# Fitting a nanobody to a charged helical surface

A lysine, with its long hydrocarbon stem and charged tip, stood out from a helix of our target, a bacterial DUF465 domain-containing protein. Our binder was a nanobody, numbered sequentially along its chain.

Target: MSQYDELKAELIATDDEFRRLFEEHQASERRLEEINQKSLLSQEDEAEEKKIKLHKLVLKDRMEGILRAHRESRVSA

Starting nanobody: QVQLVETGGGLVQPGGSLKLSCAASGSSITNYILGWYRQAPGKQRELVATMVSDDLYYSEDSVKGRFTISRDNAKNTVYLQMNSLKPEDTAVYYCNALPLRGSDDDYWGQGTQVTVSS

The two are predicted to dock like this:
Amino acid sequence: MSQYDELKAELIATDDEFRRLFEEHQASERRLEEINQKSLLSQEDEAEEKKIKLHKLVLKDRMEGILRAHRESRVSA
Amino acid sequence: QVQLVETGGGLVQPGGSLKLSCAASGSSITNYILGWYRQAPGKQRELVATMVSDDLYYSEDSVKGRFTISRDNAKNTVYLQMNSLKPEDTAVYYCNALPLRGSDDDYWGQGTQVTVSS
Repeated sequence: MSQYDELKAELIATDDEFRRLFEEHQASERRLEEINQKSLLSQEDEAEEKKIKLHKLVLKDRMEGILRAHRESRVSA
Repeated sequence: QVQLVETGGGLVQPGGSLKLSCAASGSSITNYILGWYRQAPGKQRELVATMVSDDLYYSEDSVKGRFTISRDNAKNTVYLQMNSLKPEDTAVYYCNALPLRGSDDDYWGQGTQVTVSS
């Protein structure tokens, strides 16, 4: 397990905001998988897919920012 | 596969404006989540603004009200209108395209420098 993966696991366990972002990201992944299993997508499905993918991108960016800030703090400490 | 080329960067005084363009080729921008990122020297790259459609977009709080992402599907081009520029906006600005379906691999432009200085 890399130091990146260890920090991510630690933050999920110890940082309420990071855990919330992670859980929302995982829920978005599951919903996208459900949509992708459909043989035919409605217009409502396609609109939901776009919204979820945008949201997932924002969640990922926020989580990466937290991880980088923590790595910088650990190096200082 | 899409190729992205940013233009419109430059040196501007605080309070000034710039409009960045990202010309896409090889695929339609309507197949992608489109975004602008920036990276200042010694800092991490950060999201600035992103859009899926004219009605579905997001901007970071630090630029909200000052920066606007838009697109012109006929020209296959994405824009970032930057107003009320501040020295902290100084960075290399990158265009990004993430496929709406299929691969999770995104595409990046080469970047264009924006410098806000007296």

That lysine was the target's Lys53, touched by the nanobody's CDR1 and CDR3 loops, while CDR2 lay against nearby Lys50, Leu54 and Val58. All the structures and outcomes were computed rather than measured, and real binding may differ.

## Trial 1

We began in the binder's CDR3 with Arg101→Gln, at an arginine that formed a salt bridge with the target's Glu49. Next to the starting design, the variant was predicted to bind worse. Glutamine offered Glu49 only a hydrogen bond, so the missing charge probably mattered. The binder's Tyr58 also lost its hydrogen bond to the target's Arg62.

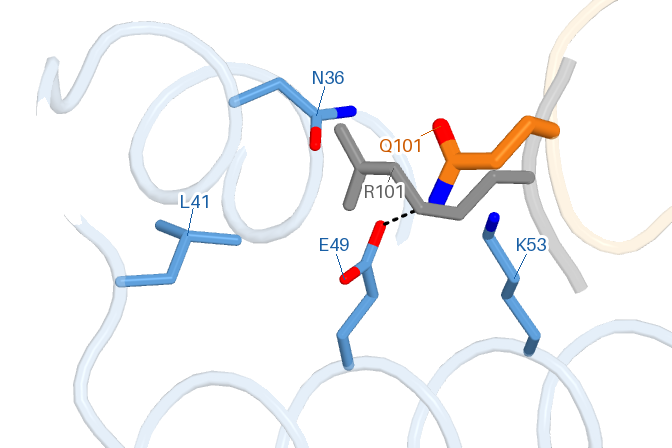
Arg101→Gln near the target's Asn36, Leu41, Glu49 and Lys53, with the old side chain gray, the new one orange and target residues blue. These views use one predicted model apiece and draw its polar contacts as dashes; the discussion ignores those that don't recur across predictions.

## Trial 2

Next door, Leu100→Ile changed a residue that rested on the target's Lys50 and hydrogen-bonded to Lys53 through its backbone. The computed verdict was stabilizing, and this became the running best. Isoleucine kept both contacts and reached Glu49, while the binder gained contacts with Lys53 and Leu54 elsewhere. Branching closer to the backbone perhaps fitted these side-chain stems better.

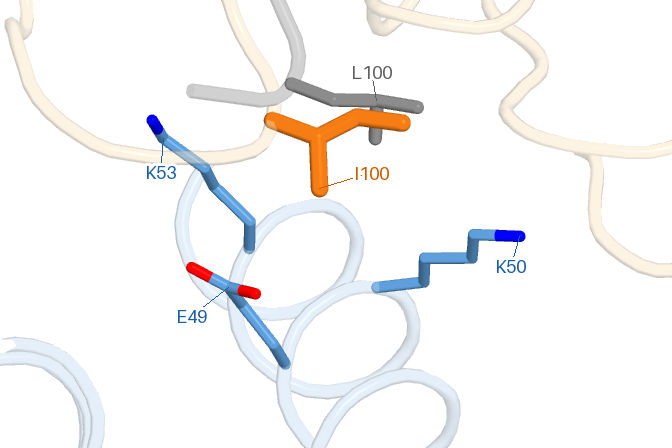
Leu100→Ile beside the target's Glu49, Lys50 and Lys53.

## Trial 3

Tyr57→Leu came with Arg101→Phe. The CDR2 tyrosine only grazed the target's Leu54, while the arginine lay against Leu41 and paired with Glu49. The pair was predicted to leave the binder far less able to bind. No reliable pose emerged. Losing the salt bridge was a plausible cause, but the mutations were not separated.

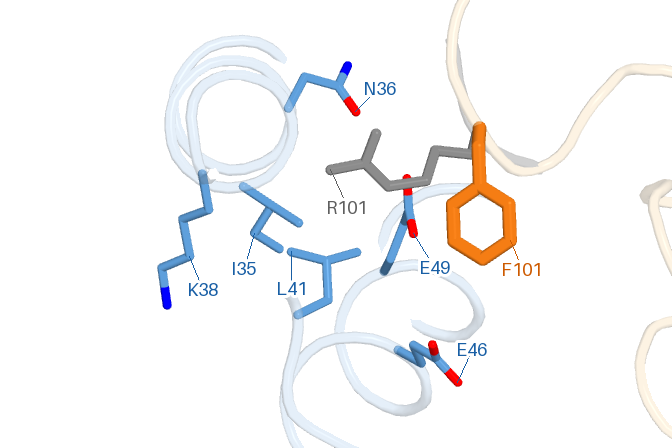
Arg101→Phe laid onto the earlier pose, near the target's Leu41, Glu46 and Glu49.

## Trial 4

The binder was next changed by Pro99→Gln, where the CDR3 backbone hydrogen-bonded to the target's Lys53. What followed in the model was enhanced binding, and a new running best. That bond survived and the backbone of the binder's Gly102 added another, although Leu98 and Arg101 lost some packing. Removing proline's ring may have let the loop settle around the lysine.

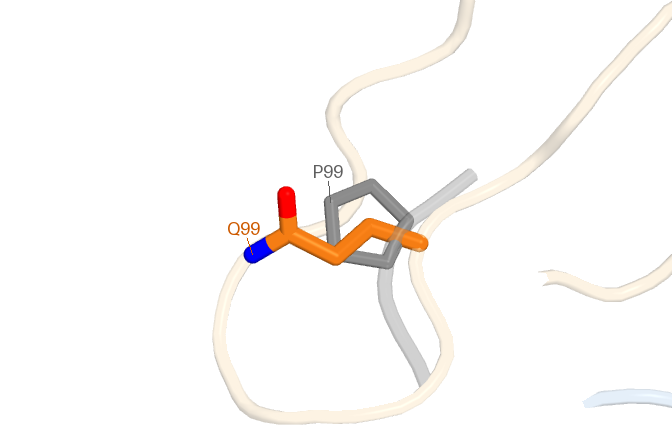
Pro99→Gln, with no target residue close enough to draw.

## Trial 5

Asp106→Gln removed a charge from a CDR3 position with no steady target contact. With it in place, the binder was predicted to match the running best, which we kept. Glutamine found no lasting partner either.

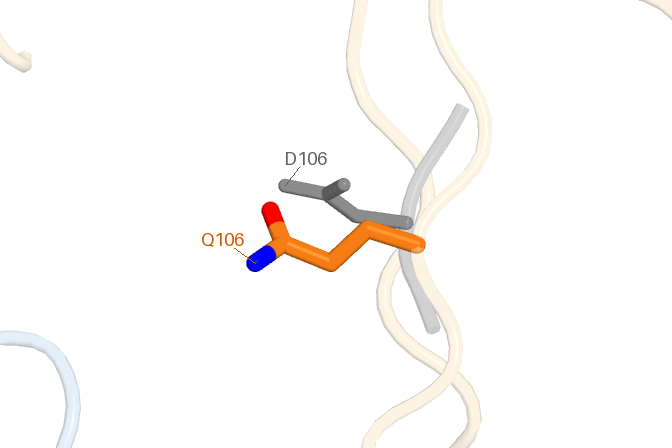
Asp106→Gln, with no target residue close enough to draw.

## Trial 6

Arg101→Ile replaced an arginine that by now touched the target's Leu41 and formed salt bridges with Glu46 and Glu49. Next to the running best, the variant was predicted to bind far worse. The model could not place it with confidence. A short hydrocarbon cannot pair with glutamates, which again suggested a need for positive charge.

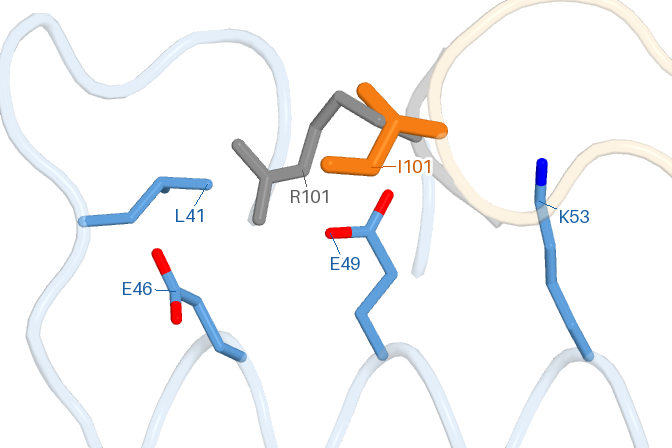
Arg101→Ile near the target's Leu41, Glu46, Glu49 and Lys53.

## Trial 7

Leu34→Met accompanied Ile100→Leu. The CDR1 leucine had no steady target contact, whereas the isoleucine touched the target's Glu49, Lys50 and Lys53. The computed verdict was destabilizing. Met34 stayed uninvolved, Leu100 lost Glu49, and the framework's Gln44 lost a hydrogen bond to the target's Arg71. Trial 2 cast suspicion on position 100, though this pair could not settle it.

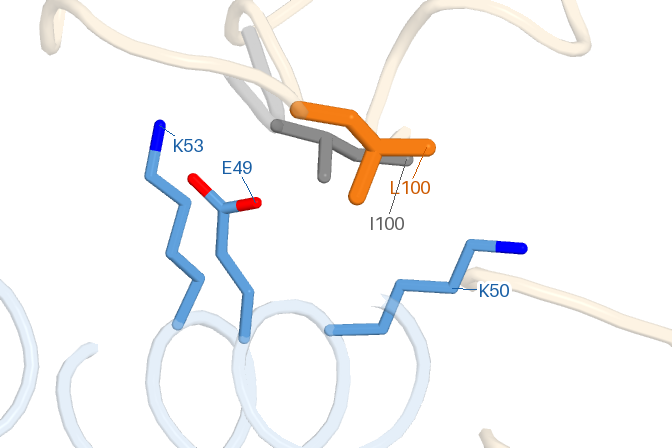
Ile100→Leu beside the target's Glu49, Lys50 and Lys53.

## Trial 8

Gly102→Leu was combined with Asp106→Gln. The glycine's backbone bonded to the target's Lys53, and the aspartate had no steady partner. Together they were predicted to leave the binder better able to bind, and both were carried forward.

Leu102 gave up the backbone bond but packed against the target's Asn36. The binder's Arg101 traded its Glu46 salt bridge for a hydrogen bond to Asn36 and packing on Glu49. Since Asp106→Gln alone had been neutral, the leucine's added surface probably supplied the gain.

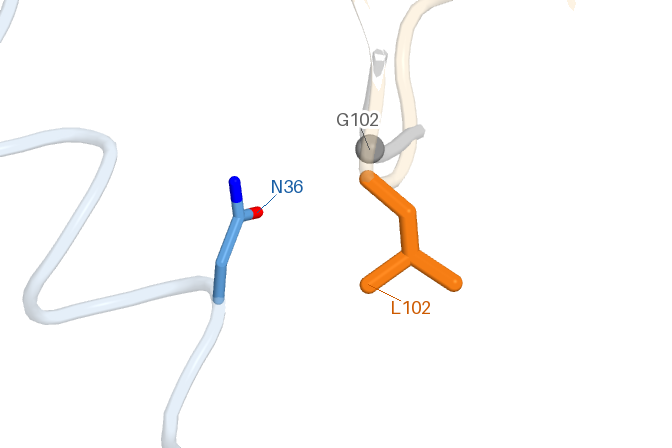
Gly102→Leu beside the target's Asn36.

## Trial 9

The binder was then changed by Ile100→Leu alone, at the residue spanning the target's Glu49, Lys50 and Lys53. What followed was a large predicted impairment. Leucine again lost Glu49, and new packing by the binder's Val52 and Leu98 did not compensate. These isomers are similarly hydrophobic, so shape was the likely difference.

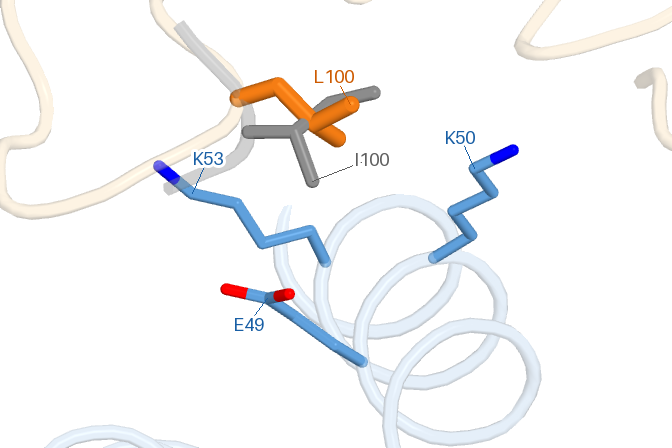
Ile100→Leu among the target's Glu49, Lys50 and Lys53.

## Trial 10

Leu102→Ile altered the side chain resting on the target's Asn36. With it in place, the binder was predicted to equal the running best, so leucine stayed. Isoleucine kept the packing and added a backbone hydrogen bond to Asn36. This spot seemed less particular about branching.

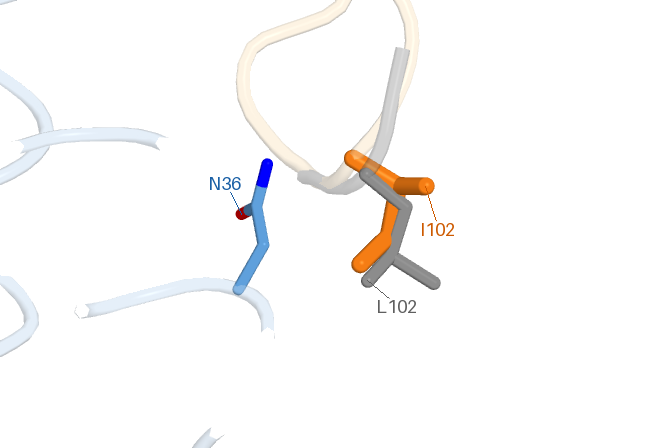
Leu102→Ile beside the target's Asn36.

## Trial 11

Ile33→Thr came with Leu56→Phe. The CDR1 isoleucine lay on the target's Lys53 and Leu54, and the CDR2 leucine on Lys50, Lys51 and Leu54. Next to the running best, the variant was predicted to bind far worse. It had no dependable pose. Threonine may have covered too little of this nonpolar patch, or phenylalanine may have crowded it.

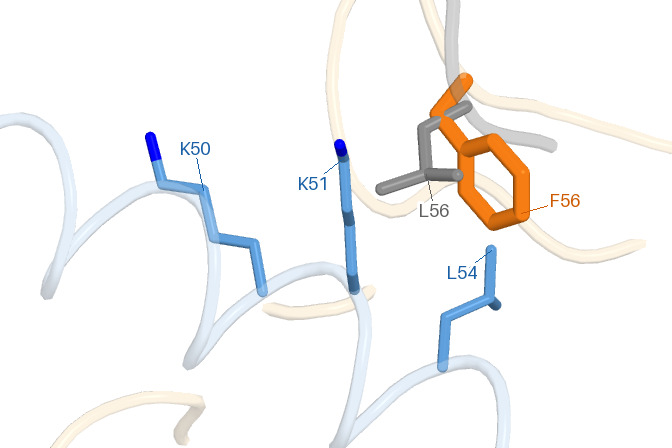
Leu56→Phe laid onto the earlier pose, near the target's Lys50, Lys51 and Leu54.

## Trial 12

Ile33→Leu revisited the CDR1 contact with the target's Lys53 and Leu54. The computed verdict was neutral, and isoleucine stayed. Leucine kept both contacts and also reached Leu57, suggesting that either isomer could cover the patch.

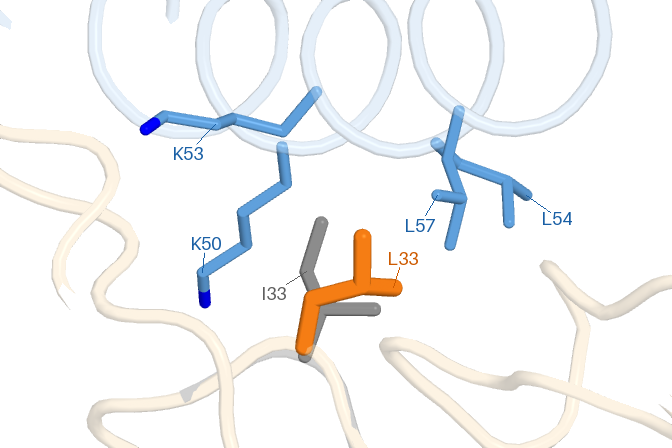
Ile33→Leu near the target's Lys50, Lys53, Leu54 and Leu57.

## Trial 13

Ile33→Pro put a ring at that same contact with Lys53 and Leu54. It was predicted to leave the binder much less able to bind. No convincing complex formed. Proline has less reach and no backbone NH, so it may have spoiled both packing and local shape.

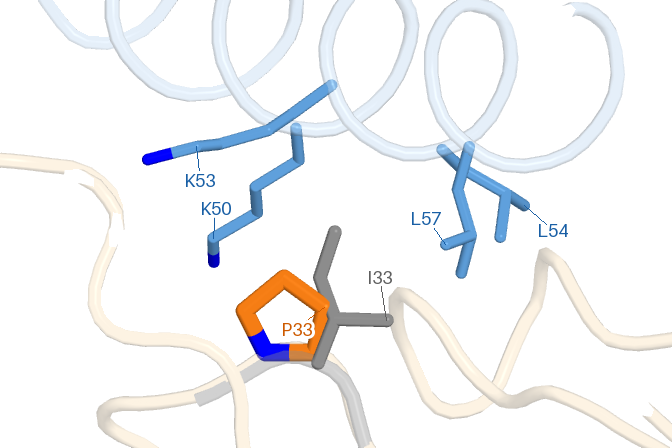
Ile33→Pro laid onto the earlier pose, near the target's Lys50, Lys53, Leu54 and Leu57.

## Trial 14

The binder was changed by Ile100→Asn and Arg101→Tyr, neighbors that together touched the target's Asn36, Leu41, Glu49, Lys50 and Lys53. What followed was a severe predicted impairment. The model found no trustworthy pose. A hydrophobic side chain and a charge had gone at once, and either loss could have been responsible.

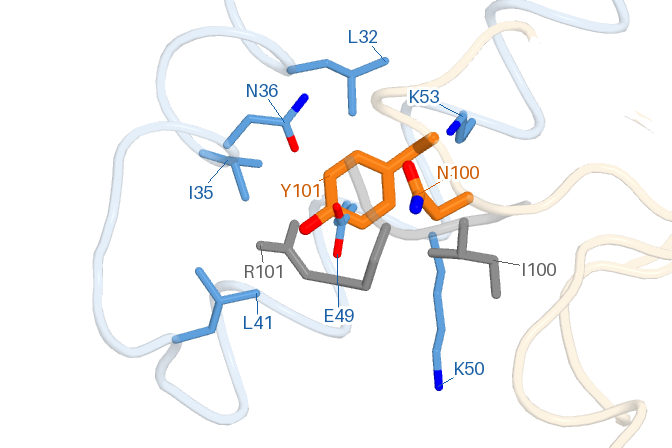
Ile100→Asn and Arg101→Tyr laid onto the earlier pose, near the target's Asn36, Leu41, Glu49, Lys50 and Lys53.

## Trial 15

Ser103→Met enlarged a CDR3 residue whose backbone hydrogen-bonded to the target's Lys53. With it in place, the binder was predicted to fall far short of the running best. Methionine lost the bond and merely brushed the lysine. Its bulk perhaps kept the backbone from approaching.

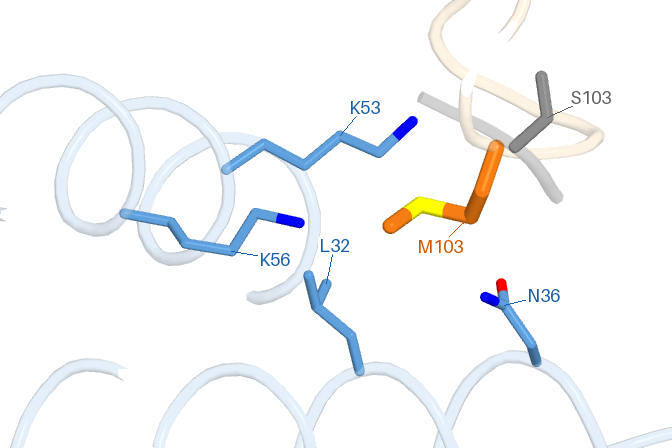
Ser103→Met near the target's Leu32, Asn36, Lys53 and Lys56.

## Trial 16

Gln99→Trp changed another residue that held the target's Lys53 through its backbone. Next to the running best, the variant was predicted to bind far worse. That bond remained and the binder's Arg101 gained one, but its Asp104 lost a salt bridge to Lys53, Ile100 left Glu49, and Ile33 left Leu54. The large ring probably disturbed the surrounding loops.

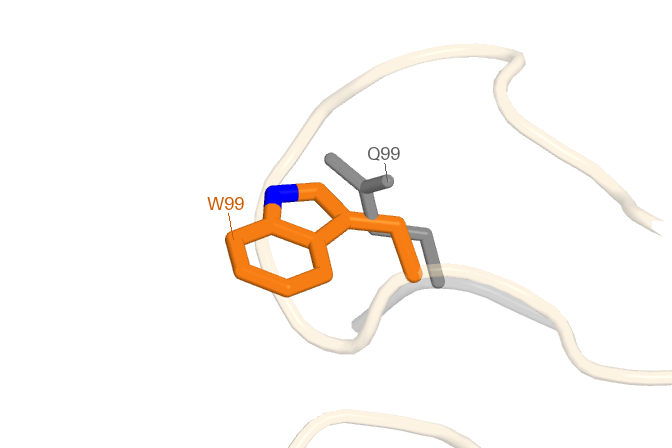
Gln99→Trp, with no target residue close enough to draw.

## Trial 17

Ile100→His replaced the side chain packed against the target's Glu49 and Lys50. The computed verdict was strongly destabilizing. The variant could not be placed reliably, perhaps because a flat, polar ring could not reproduce isoleucine's fit.

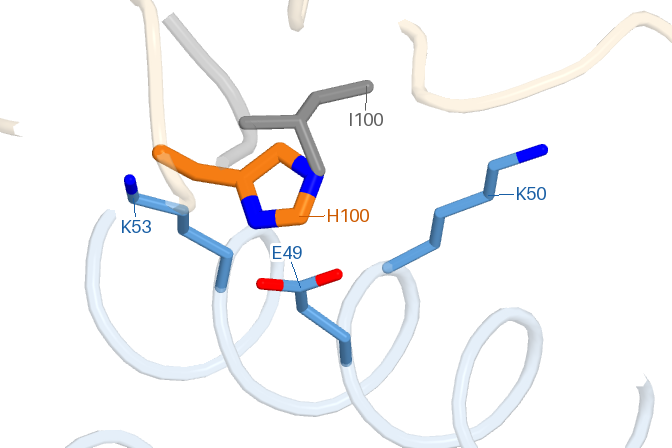
Ile100→His laid onto the earlier pose, near the target's Glu49, Lys50 and Lys53.

## Trial 18

In CDR2, Tyr57→Ile changed a residue that hardly touched the target's Leu54. It was predicted to leave the binder just as able to bind, and was not kept. Isoleucine remained peripheral, while packing on Leu54 shifted from the binder's Leu56 to Val52. This tolerance suggested that Arg101→Phe had been the likelier problem in trial 3.

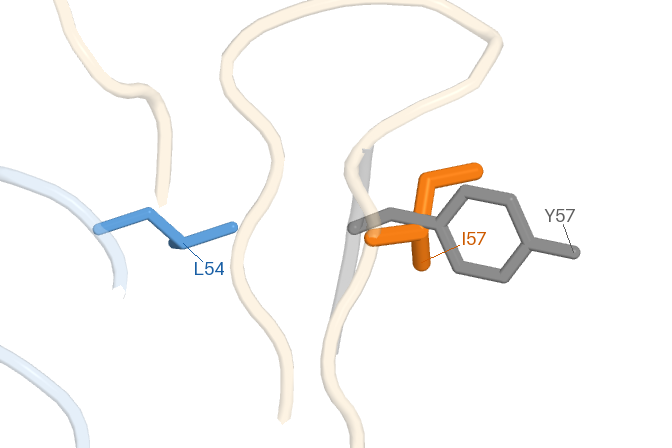
Tyr57→Ile near the target's Leu54.

## Trial 19

The binder was changed by Tyr58→Met, at a CDR2 ring resting on the target's Val58. The model showed no net effect on binding, and tyrosine stayed. Methionine made the same contact, so nonpolar surface seemed to suffice.

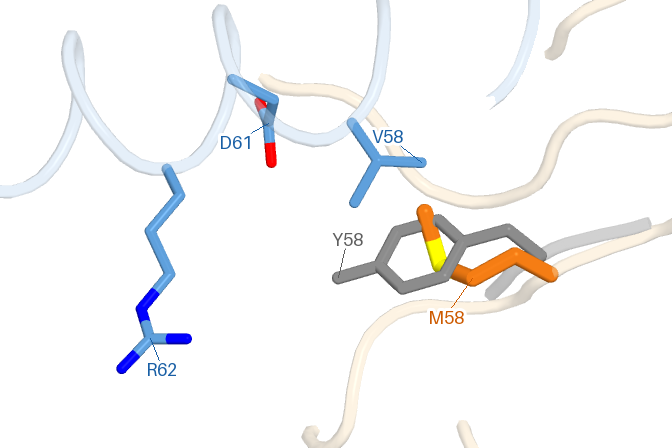
Tyr58→Met near the target's Val58, Asp61 and Arg62.

## What this target wants

The overall best design came from trial 8 and carried Pro99→Gln, Leu100→Ile, Gly102→Leu and Asp106→Gln. It was predicted to bind far better than the start, with moderate confidence in its interface.

Final nanobody: QVQLVETGGGLVQPGGSLKLSCAASGSSITNYILGWYRQAPGKQRELVATMVSDDLYYSEDSVKGRFTISRDNAKNTVYLQMNSLKPEDTAVYYCNALQIRLSDDQYWGQGTQVTVSS

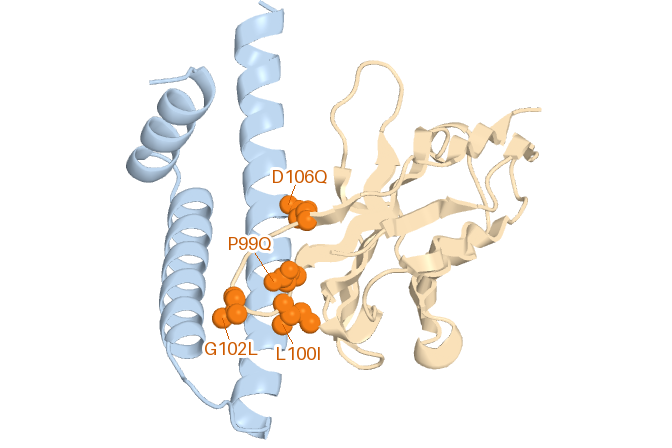
The whole final complex, with the target pale blue, the binder pale orange and side chains that differ from the start as orange spheres.

The predictions favored a CDR3 fitted around the target's Lys53, with backbone hydrogen bonds from binder positions 99, 100 and 103 and a salt bridge from Asp104, which also paired with the target's Lys56. They preferred glutamine at 99, isoleucine at 100 against Glu49 and Lys50, arginine at 101 to pair with Glu49, leucine or isoleucine at 102 against Asn36, and a small serine at 103.

Along the helix, the modelled interface used nonpolar side chains: isoleucine or leucine at binder position 33 over Lys53 and Leu54, Val52 and Leu56 on the lysine stems, and tyrosine or methionine at 58 against the target's Val58. Binder positions 57 and 106 appeared more forgiving.

The predictions argued against removing the charge at 101, putting leucine or histidine at 100, placing proline at 33, or adding bulk at 99 or 103.